Researcher: The target is heterocyst frequency control protein PatD from Chroococcales.

Target sequence: MLPSSYKEVYQNFLEALKSLQEAEKLSTEERITAFARVEHMFQNQLLTLTDEELDPNIVSRWLPIQTELHRMFKLLATDWLFLRSSRQVSTQKERLKLFCDRIEQMSKFCRILLEETD

Starting minibinder: METREEAFKRNWERVEETAKEKGFSRDFIERLYRIMFKYSSRLSEDQLDEFVNALIMLLTETPDVDRILSMLEDVIMRLLFEEPAEEEEEE

Folding the sequences together gives this model.
């Protein structure tokens, strides 16, 4: 079972992801702000979590998910960069879809960790 | 009809112009050239366009060379491992 401090980090991150997932309804400026919040939480809260406080049984379930979240965030960040830099409507639509799909994928992983903590 | 070499030159001119305007060093600009040259043959024309647009945005947003290089590595890995079927379907 994850400690309460870990649960709080994943819950807050999940809420930031939900806000960003509504990106299709956000202005460009609102989308930039929402992504900056997700990035800040990832780098300053989620990445600081370690296995030092965790029971080995919990580590074996937690570590693969945390590792995959790290990989998925790097993909999200590159899709965000492609979306912001695209000059063609077809590319923008493709990158927006990938971006939103990634957010949903990351949200599912966060939910798995939160459900396992009860 | 544009050759691959002509497409590379056109794209490089965009990158070089931006980097010079933003005041990046000659050594860094030469490193960008080598990176772009190294990977250009492994990218489709559309992927090269996305790479160049992303690089130009990075150069515009930050003077931090290490951050640009780190993000560029991520961009390259993302493009090299993308499913090529989307490009084939678009013709």
């Amino acid at each position: 079972m994850l400690p309460s401090s870990y649960k709080e980090v994943y819950q807050n991150f999940l809420e930031a992801l939900k806000s960003l997932q509504e990106a299709e309804k956000l202005s460009t400026e609102e989308r930039i702000t929402a992504f900056a919040r997700v990035e800040h939480m990832f780098q300053n809260q989620l990445l600081t979590l370690t296995d030092e406080e965790l029971d080995p049984n919990i580590v074996s379930r937690w570590l693969p998910i945390q590792t995959e979240l790290h990989r998925m965030f790097k993909l999200l960040a590159t899709d965000w960069l492609f979306l912001r830099s695209s000059r063609q409507v077809s590319t923008q639509k493709e990158r927006l879809k990938l971006f939103c799909d990634r957010i949903e994928q990351m949200s599912k992983f966060c939910r798995i960790l939160l459900e396992e903590t009860d | 009809m544009e050759t691959r070499e002509e497409a590379f030159k056109r794209n490089w001119e965009r990158v070089e112009e931006t980097a010079k305007e933003k005041g990046f060093s000659r050594d860094f600009i030469e490193r960008l050239y080598r990176i772009m040259f190294k990977y250009s043959s492994r990218l489709s024309e559309d992927q090269l366009d996305e790479f160049v647009n992303a690089l130009i945005m990075l150069l515009t947003e930050t003077p931090d060379v290490d951050r640009i290089l780190s993000m560029l590595e991520d961009v390259i890995m993302r493009l090299l491992f993308e499913e090529p079927a989307e490009e084939e379907e678009e013709e």

Modeller: All structures and binding outcomes here are computed predictions rather than measurements.

Researcher: True or false: p.Ala54Leu would boost the binder's affinity for the target.

Modeller: False; predicted affinity falls sharply. Ala54, on the binder's third helix, rests against target Leu81 and Phe82. With leucine there, no reliable bound arrangement emerges, perhaps because the larger side chain lacks room. The starting sequence remains the template, the best design so far, on which mutations are made.

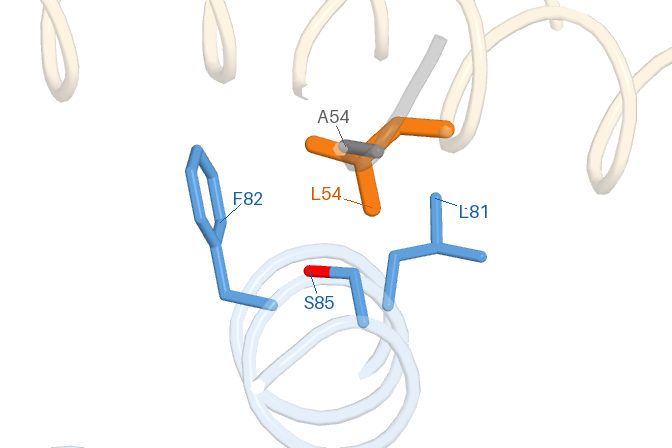
Binder p.Ala54Leu, with the old side chain gray, the new one orange, and target Leu81, Phe82 and Ser85 blue. Here and below, any dashes link polar atoms that lie close in one sampled model; only those that persist from model to model count as bonds in the text.

Researcher: Tell me whether p.Ala54Arg with p.Glu82Phe affects binding.

Modeller: It seems to: modelled binding weakens greatly. In the template, binder Ala54 meets a hydrophobic patch, and the binder's loop residue Glu82 forms a salt bridge with target Arg95. The new design cannot be placed confidently. Burying a long, charged arginine or losing the bridge could each be responsible.

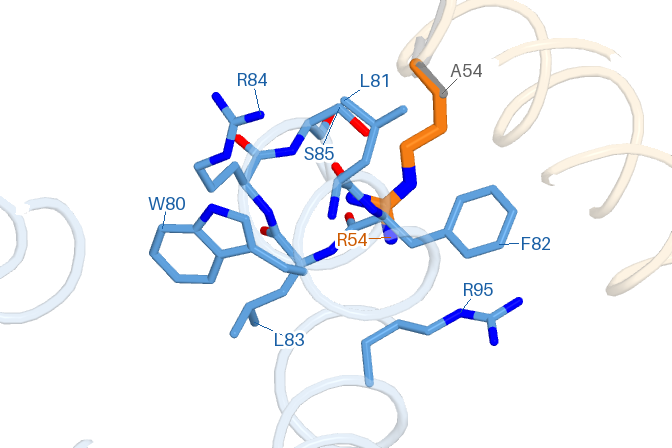
Binder p.Ala54Arg overlaid on the template's pose, near target Leu81, Phe82 and Ser85.

Researcher: True or false: relative to the template, p.Ala54Phe would favor binding.

Modeller: False; it is predicted to disfavor binding strongly, leaving no dependable complex. Phenylalanine is hydrophobic, like the target's Leu81 and Phe82 that alanine touches, so size is the likelier problem.

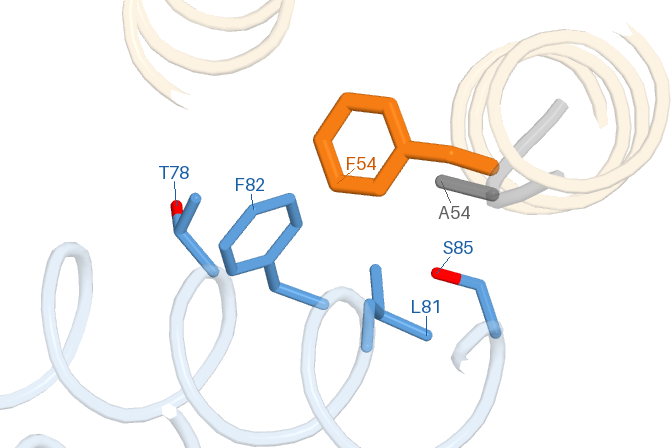
Binder p.Ala54Phe with target Thr78, Leu81, Phe82 and Ser85.

Researcher: Predict the direction in which p.Asn53Asp shifts affinity.

Modeller: Neither direction; expected affinity is about the same, so the template stays. Binder Asn53, on helix 3, lies against target Ser85 and Arg87. Aspartate adds a salt bridge to that arginine but leaves the serine, while binder Glu50 trades its packing against target Phe82 and Thr91 for Arg95. The gains and losses may cancel.

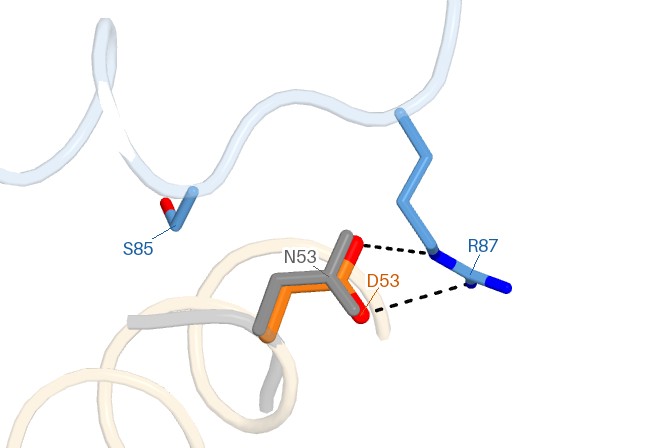
Binder p.Asn53Asp with target Ser85 and Arg87.

Researcher: True or false: p.Arg67Tyr would boost affinity.

Modeller: False; computed affinity stays roughly level, and the mutation is not kept. Arg67, on the binder's fourth helix, pairs with target Glu39, whereas tyrosine finds no lasting partner. That salt bridge appears dispensable.

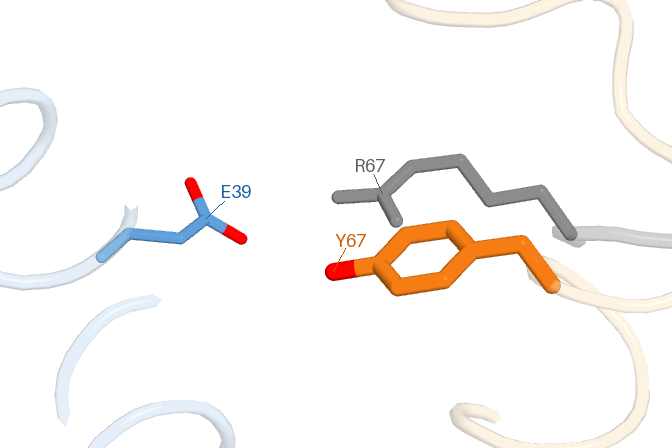
Binder p.Arg67Tyr with target Glu39.

Researcher: Does p.Met57Asp with p.Glu82Ala affect binding?

Modeller: It seems to: predicted binding is much weaker, and the binder's placement becomes uncertain. Its helix 3 residue Met57 normally lies across target Leu81, Arg84 and Ser85, a surface that a short, charged aspartate probably covers poorly. Alanine also cannot bridge to target Arg95, so the blame cannot be assigned to either alone.

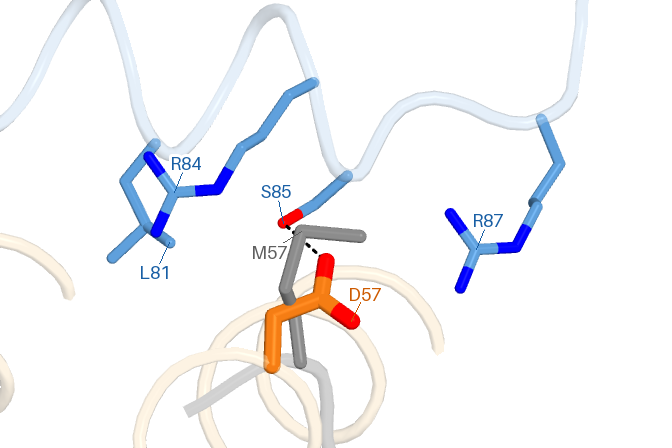
Binder p.Met57Asp with target Leu81, Arg84, Ser85 and Arg87.

Researcher: True or false: compared with the template, p.Glu61Arg would favor binding.

Modeller: False; the prediction is far less favorable, with no trustworthy pose. Binder Glu61, on helix 3, forms a salt bridge with target Arg84. Reversing its charge plausibly turns attraction into repulsion.

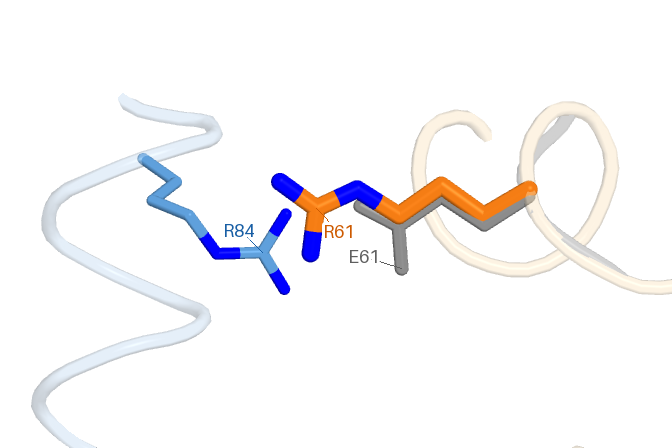
Binder p.Glu61Arg overlaid on the template's pose, near target Arg84.

Researcher: Which way does p.Met71Lys shift affinity?

Modeller: Upward; affinity is predicted to rise, and this design becomes the template. Binder Met71, on helix 4, only grazes target Ala77 and Leu81. Lysine makes no persistent contact, and the bridge from binder Arg67 to target Glu39 disappears. The contacts do not explain the gain.

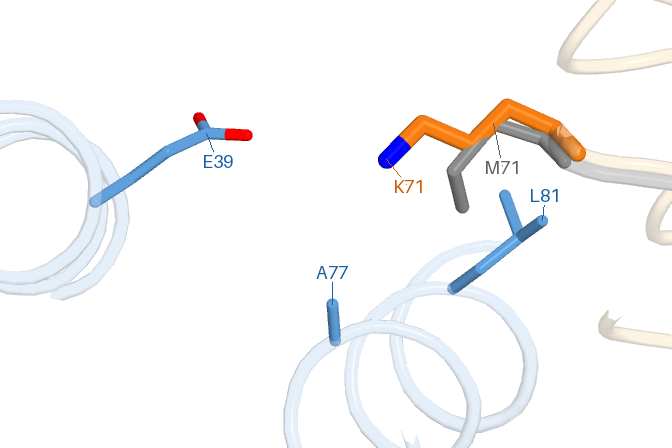
Binder p.Met71Lys with target Glu39, Ala77 and Leu81.

Researcher: True or false: p.Met57Phe with p.Val75Ala would boost affinity.

Modeller: True, modelled affinity goes up, and both join Lys71 in the template. Binder Phe57 covers target Leu81, Arg84 and Ser85 as methionine does, and binder Ala75, on helix 4, keeps valine's contact with target Phe82. The bridge from binder Glu61 to target Arg84 is lost. A broad, rigid ring may fit better, or alanine may let the helix settle closer, but neither mutation is tested alone.

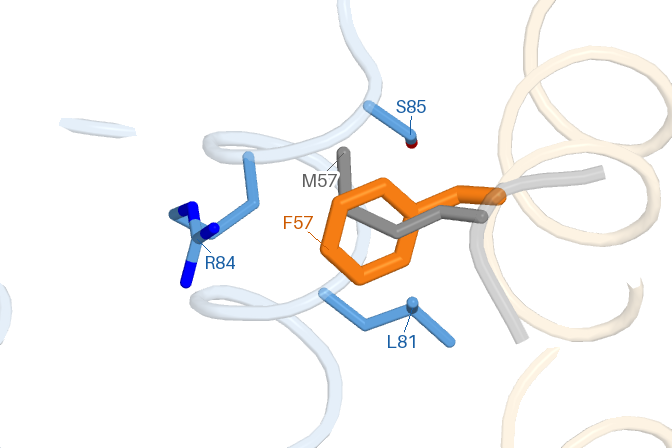
Binder p.Met57Phe with target Leu81, Arg84 and Ser85.

Researcher: Tell me whether p.Glu50Tyr with p.Leu58Trp affects binding.

Modeller: It seems to: computed binding weakens severely, and no convincing complex forms. On the template's helix 3, Glu50 touches target Phe82 and Thr91 and pairs with Arg95, while binder Leu58 meets target Leu81. Tyrosine removes the charge and tryptophan adds considerable bulk; either could spoil the fit.

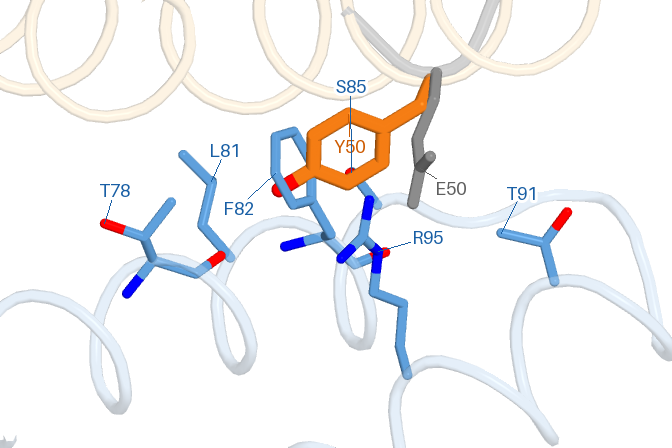
Binder p.Glu50Tyr overlaid on the template's pose, near target Phe82, Thr91 and Arg95.

Researcher: True or false: relative to the template, p.Lys71Ile with p.Asp74Thr would favor binding.

Modeller: False; the pair is expected to disfavor it. Binder position 71 merely goes from brushing target Ala77 to brushing Leu81. Binder Asp74, on helix 4, both touches target Lys74 and forms a salt bridge with it, and threonine keeps only the touch. The missing charge pair is a plausible cause, though removing the binder's lysine may also matter.

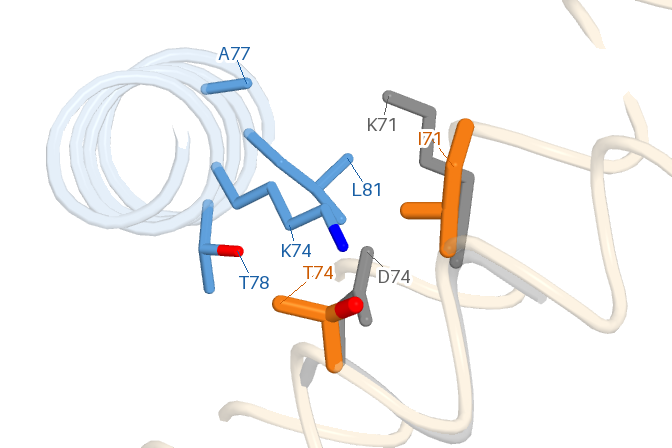
Binder p.Asp74Thr and p.Lys71Ile with target Lys74, Ala77, Thr78 and Leu81.

Researcher: Predict how p.Asn53Ile shifts affinity.

Modeller: Downward; predicted affinity drops steeply. Isoleucine retains asparagine's contact with target Ser85 but loses Arg87. The binder shifts, taking its Ala75 and Arg78 off target Phe82 and its Glu50 off target Thr91. Since aspartate is tolerated here, this position seems to need a small polar group beside the target's arginine.

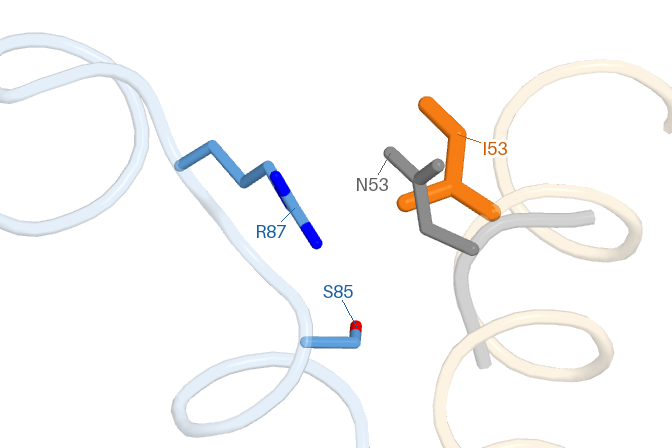
Binder p.Asn53Ile with target Ser85 and Arg87.

Researcher: True or false: p.Ala54Glu with p.Leu79Ile would raise affinity.

Modeller: False; modelled affinity plunges, and the binder has no well-defined position. Its Ala54 and its helix 4 residue Leu79 both normally contact target Phe82. Glutamate brings size and charge to a hydrophobic spot that already appears cramped, although isoleucine's different branching could contribute too.

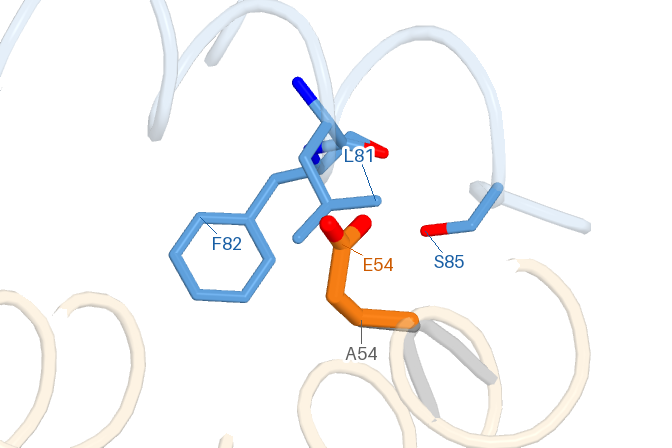
Binder p.Ala54Glu overlaid on the template's pose, near target Leu81, Phe82 and Ser85.

Researcher: Does p.Leu58Tyr with p.Leu79Phe change binding?

Modeller: Apparently so: predicted binding is far weaker, with no reliable docking. In the template, these leucines sit against target Leu81 and Phe82, respectively. Aromatic rings may be too large or too flat for one site or both.

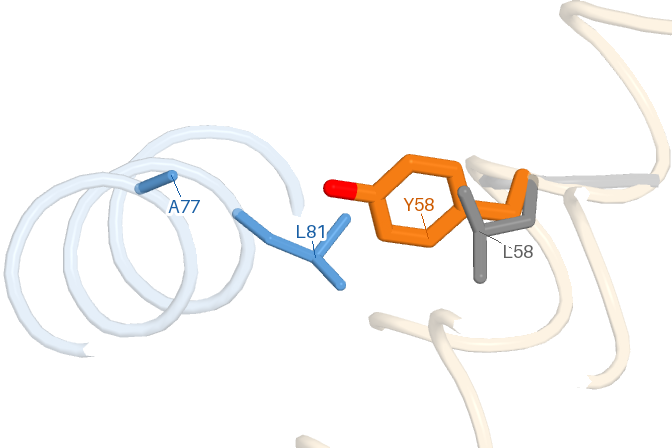
Binder p.Leu58Tyr overlaid on the template's pose, near target Ala77 and Leu81.

Researcher: True or false: against the template, p.Phe57Ile with p.Leu58Val would favor binding.

Modeller: False; computed binding suffers heavily. Binder Ile57 still reaches target Leu81, Arg84 and Ser85, and binder Val58 still meets that leucine. However, binder Glu50 leaves target Thr91 and binder Asn53 leaves target Arg87, even as binder Glu61 regains its bridge to target Arg84. Smaller, beta-branched side chains may fill the interface less well or support the helix poorly.

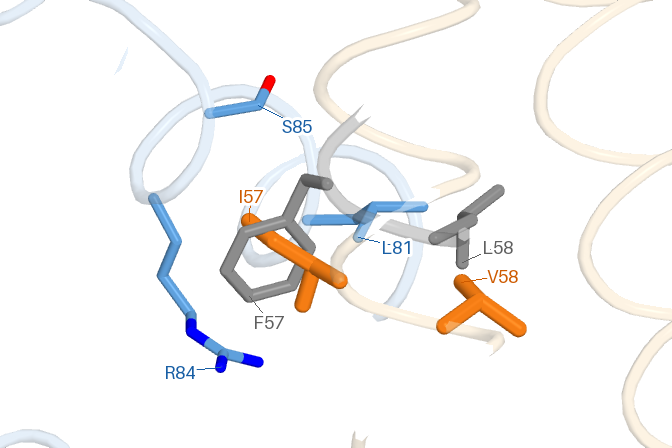
Binder p.Phe57Ile and p.Leu58Val with target Leu81, Arg84 and Ser85.

Researcher: In which direction does p.Ala54Gly with p.Ala85Gly move affinity?

Modeller: Downward; expected affinity is much lower, and the pose is unresolved. Binder Ala85 lies in a loop without a stable target contact, so suspicion falls on position 54, though it is not isolated. Glycine there removes the methyl group touching target Leu81 and Phe82, and tends to loosen helices.

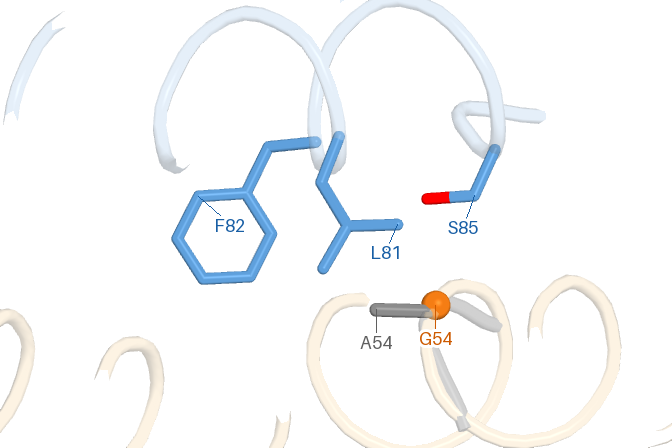
Binder p.Ala54Gly overlaid on the template's pose, near target Leu81, Phe82 and Ser85.

Researcher: True or false: p.Leu79Gln would boost affinity.

Modeller: False; predicted affinity goes down a long way. Glutamine still touches target Phe82, but a polar amide is probably a poorer partner for that ring than leucine. Binder Glu82 also loses its bridge to target Arg95, and binder Asn53 its contact with target Arg87.

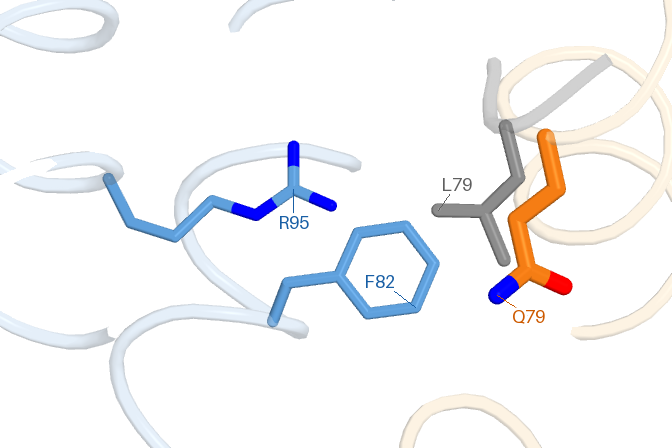
Binder p.Leu79Gln with target Phe82 and Arg95.

Researcher: Tell me whether p.Ala54Gly with p.Phe57Gln affects binding.

Modeller: It seems to: modelled binding weakens drastically, leaving no credible arrangement. Both original residues lean on target Leu81, with the alanine also reaching target Phe82 and the ring covering target Arg84 and Ser85. Together the mutations probably strip too much nonpolar surface from helix 3.

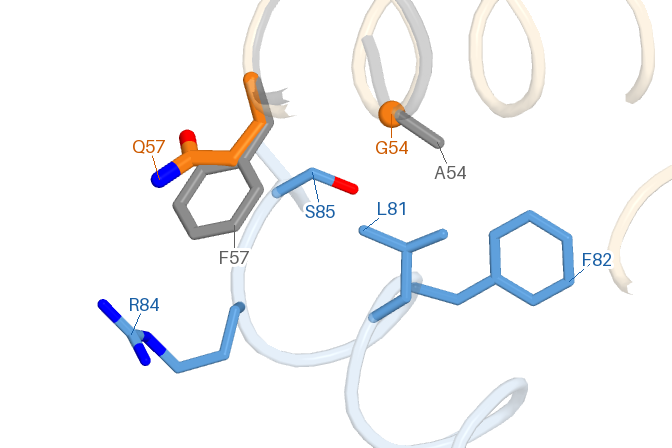
Binder p.Phe57Gln and p.Ala54Gly overlaid on the template's pose, near target Leu81, Phe82, Arg84 and Ser85.

Researcher: True or false: relative to the template, p.Arg14Met would favor binding.

Modeller: False; it is predicted to disfavor binding. Binder Arg14, on helix 1, sits near target Arg87, another positive charge. Methionine removes that apparent repulsion but makes no consistent contact, and the bridge from binder Glu82 to target Arg95 is lost. The local contacts do not account for the decline.

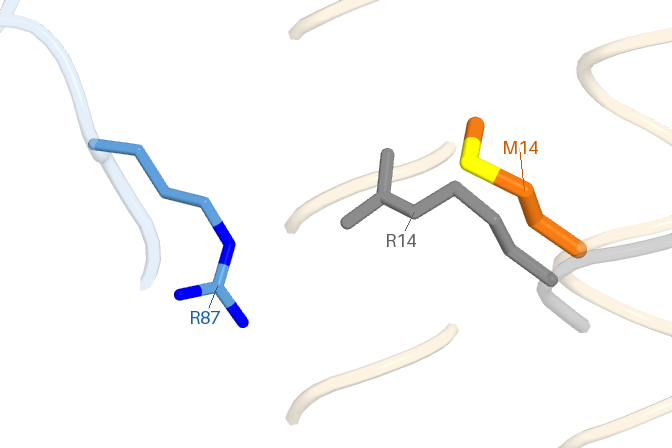
Binder p.Arg14Met with target Arg87.

Researcher: Which design comes out best overall?

Modeller: The predictions favor the one carrying p.Met57Phe, p.Met71Lys and p.Val75Ala, which ranks above the start and has a confidently modelled interface.

Final sequence: METREEAFKRNWERVEETAKEKGFSRDFIERLYRIMFKYSSRLSEDQLDEFVNALIFLLTETPDVDRILSKLEDAIMRLLFEEPAEEEEEE

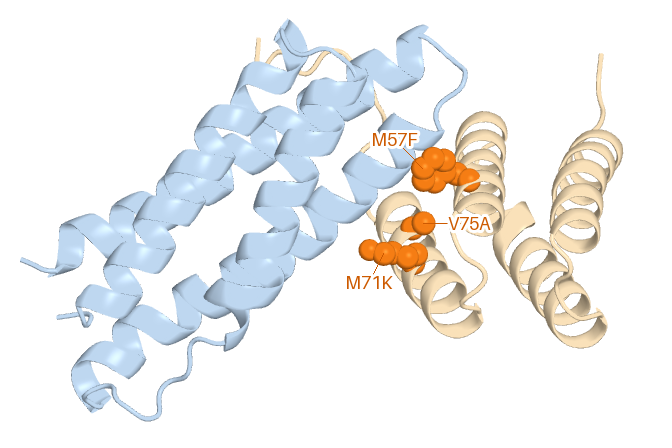
The final complex, with the target pale blue, the binder pale orange, and side chains that differ from the start as orange spheres.

Researcher: What does this target want from a binder?

Modeller: The predictions favor a close hydrophobic fit around target Leu81 and Phe82, supplied by binder helices 3 and 4. On the binder, that means alanine at 54, leucines at 58 and 79, and phenylalanine at 57 together with alanine at 75.

Around that core, they favor a small polar residue at binder position 53, facing target Arg87. The best design also keeps salt bridges from binder Glu50 and Glu82 to target Arg95, binder Asp74 to target Lys74, and binder Arg78 to target Asp79, though none of these binder residues is changed alone. Binder Lys71 and Arg14 are preferred for reasons the contacts leave unclear.

The binder changes they argue against are bulk at 54, isoleucine at 53, a positive charge at 61 and a polar side chain at 79. On the less certain evidence of paired mutations, they also discourage glycine at 54, polar residues at 57, and aromatic or beta-branched replacements for the leucines at 58 and 79.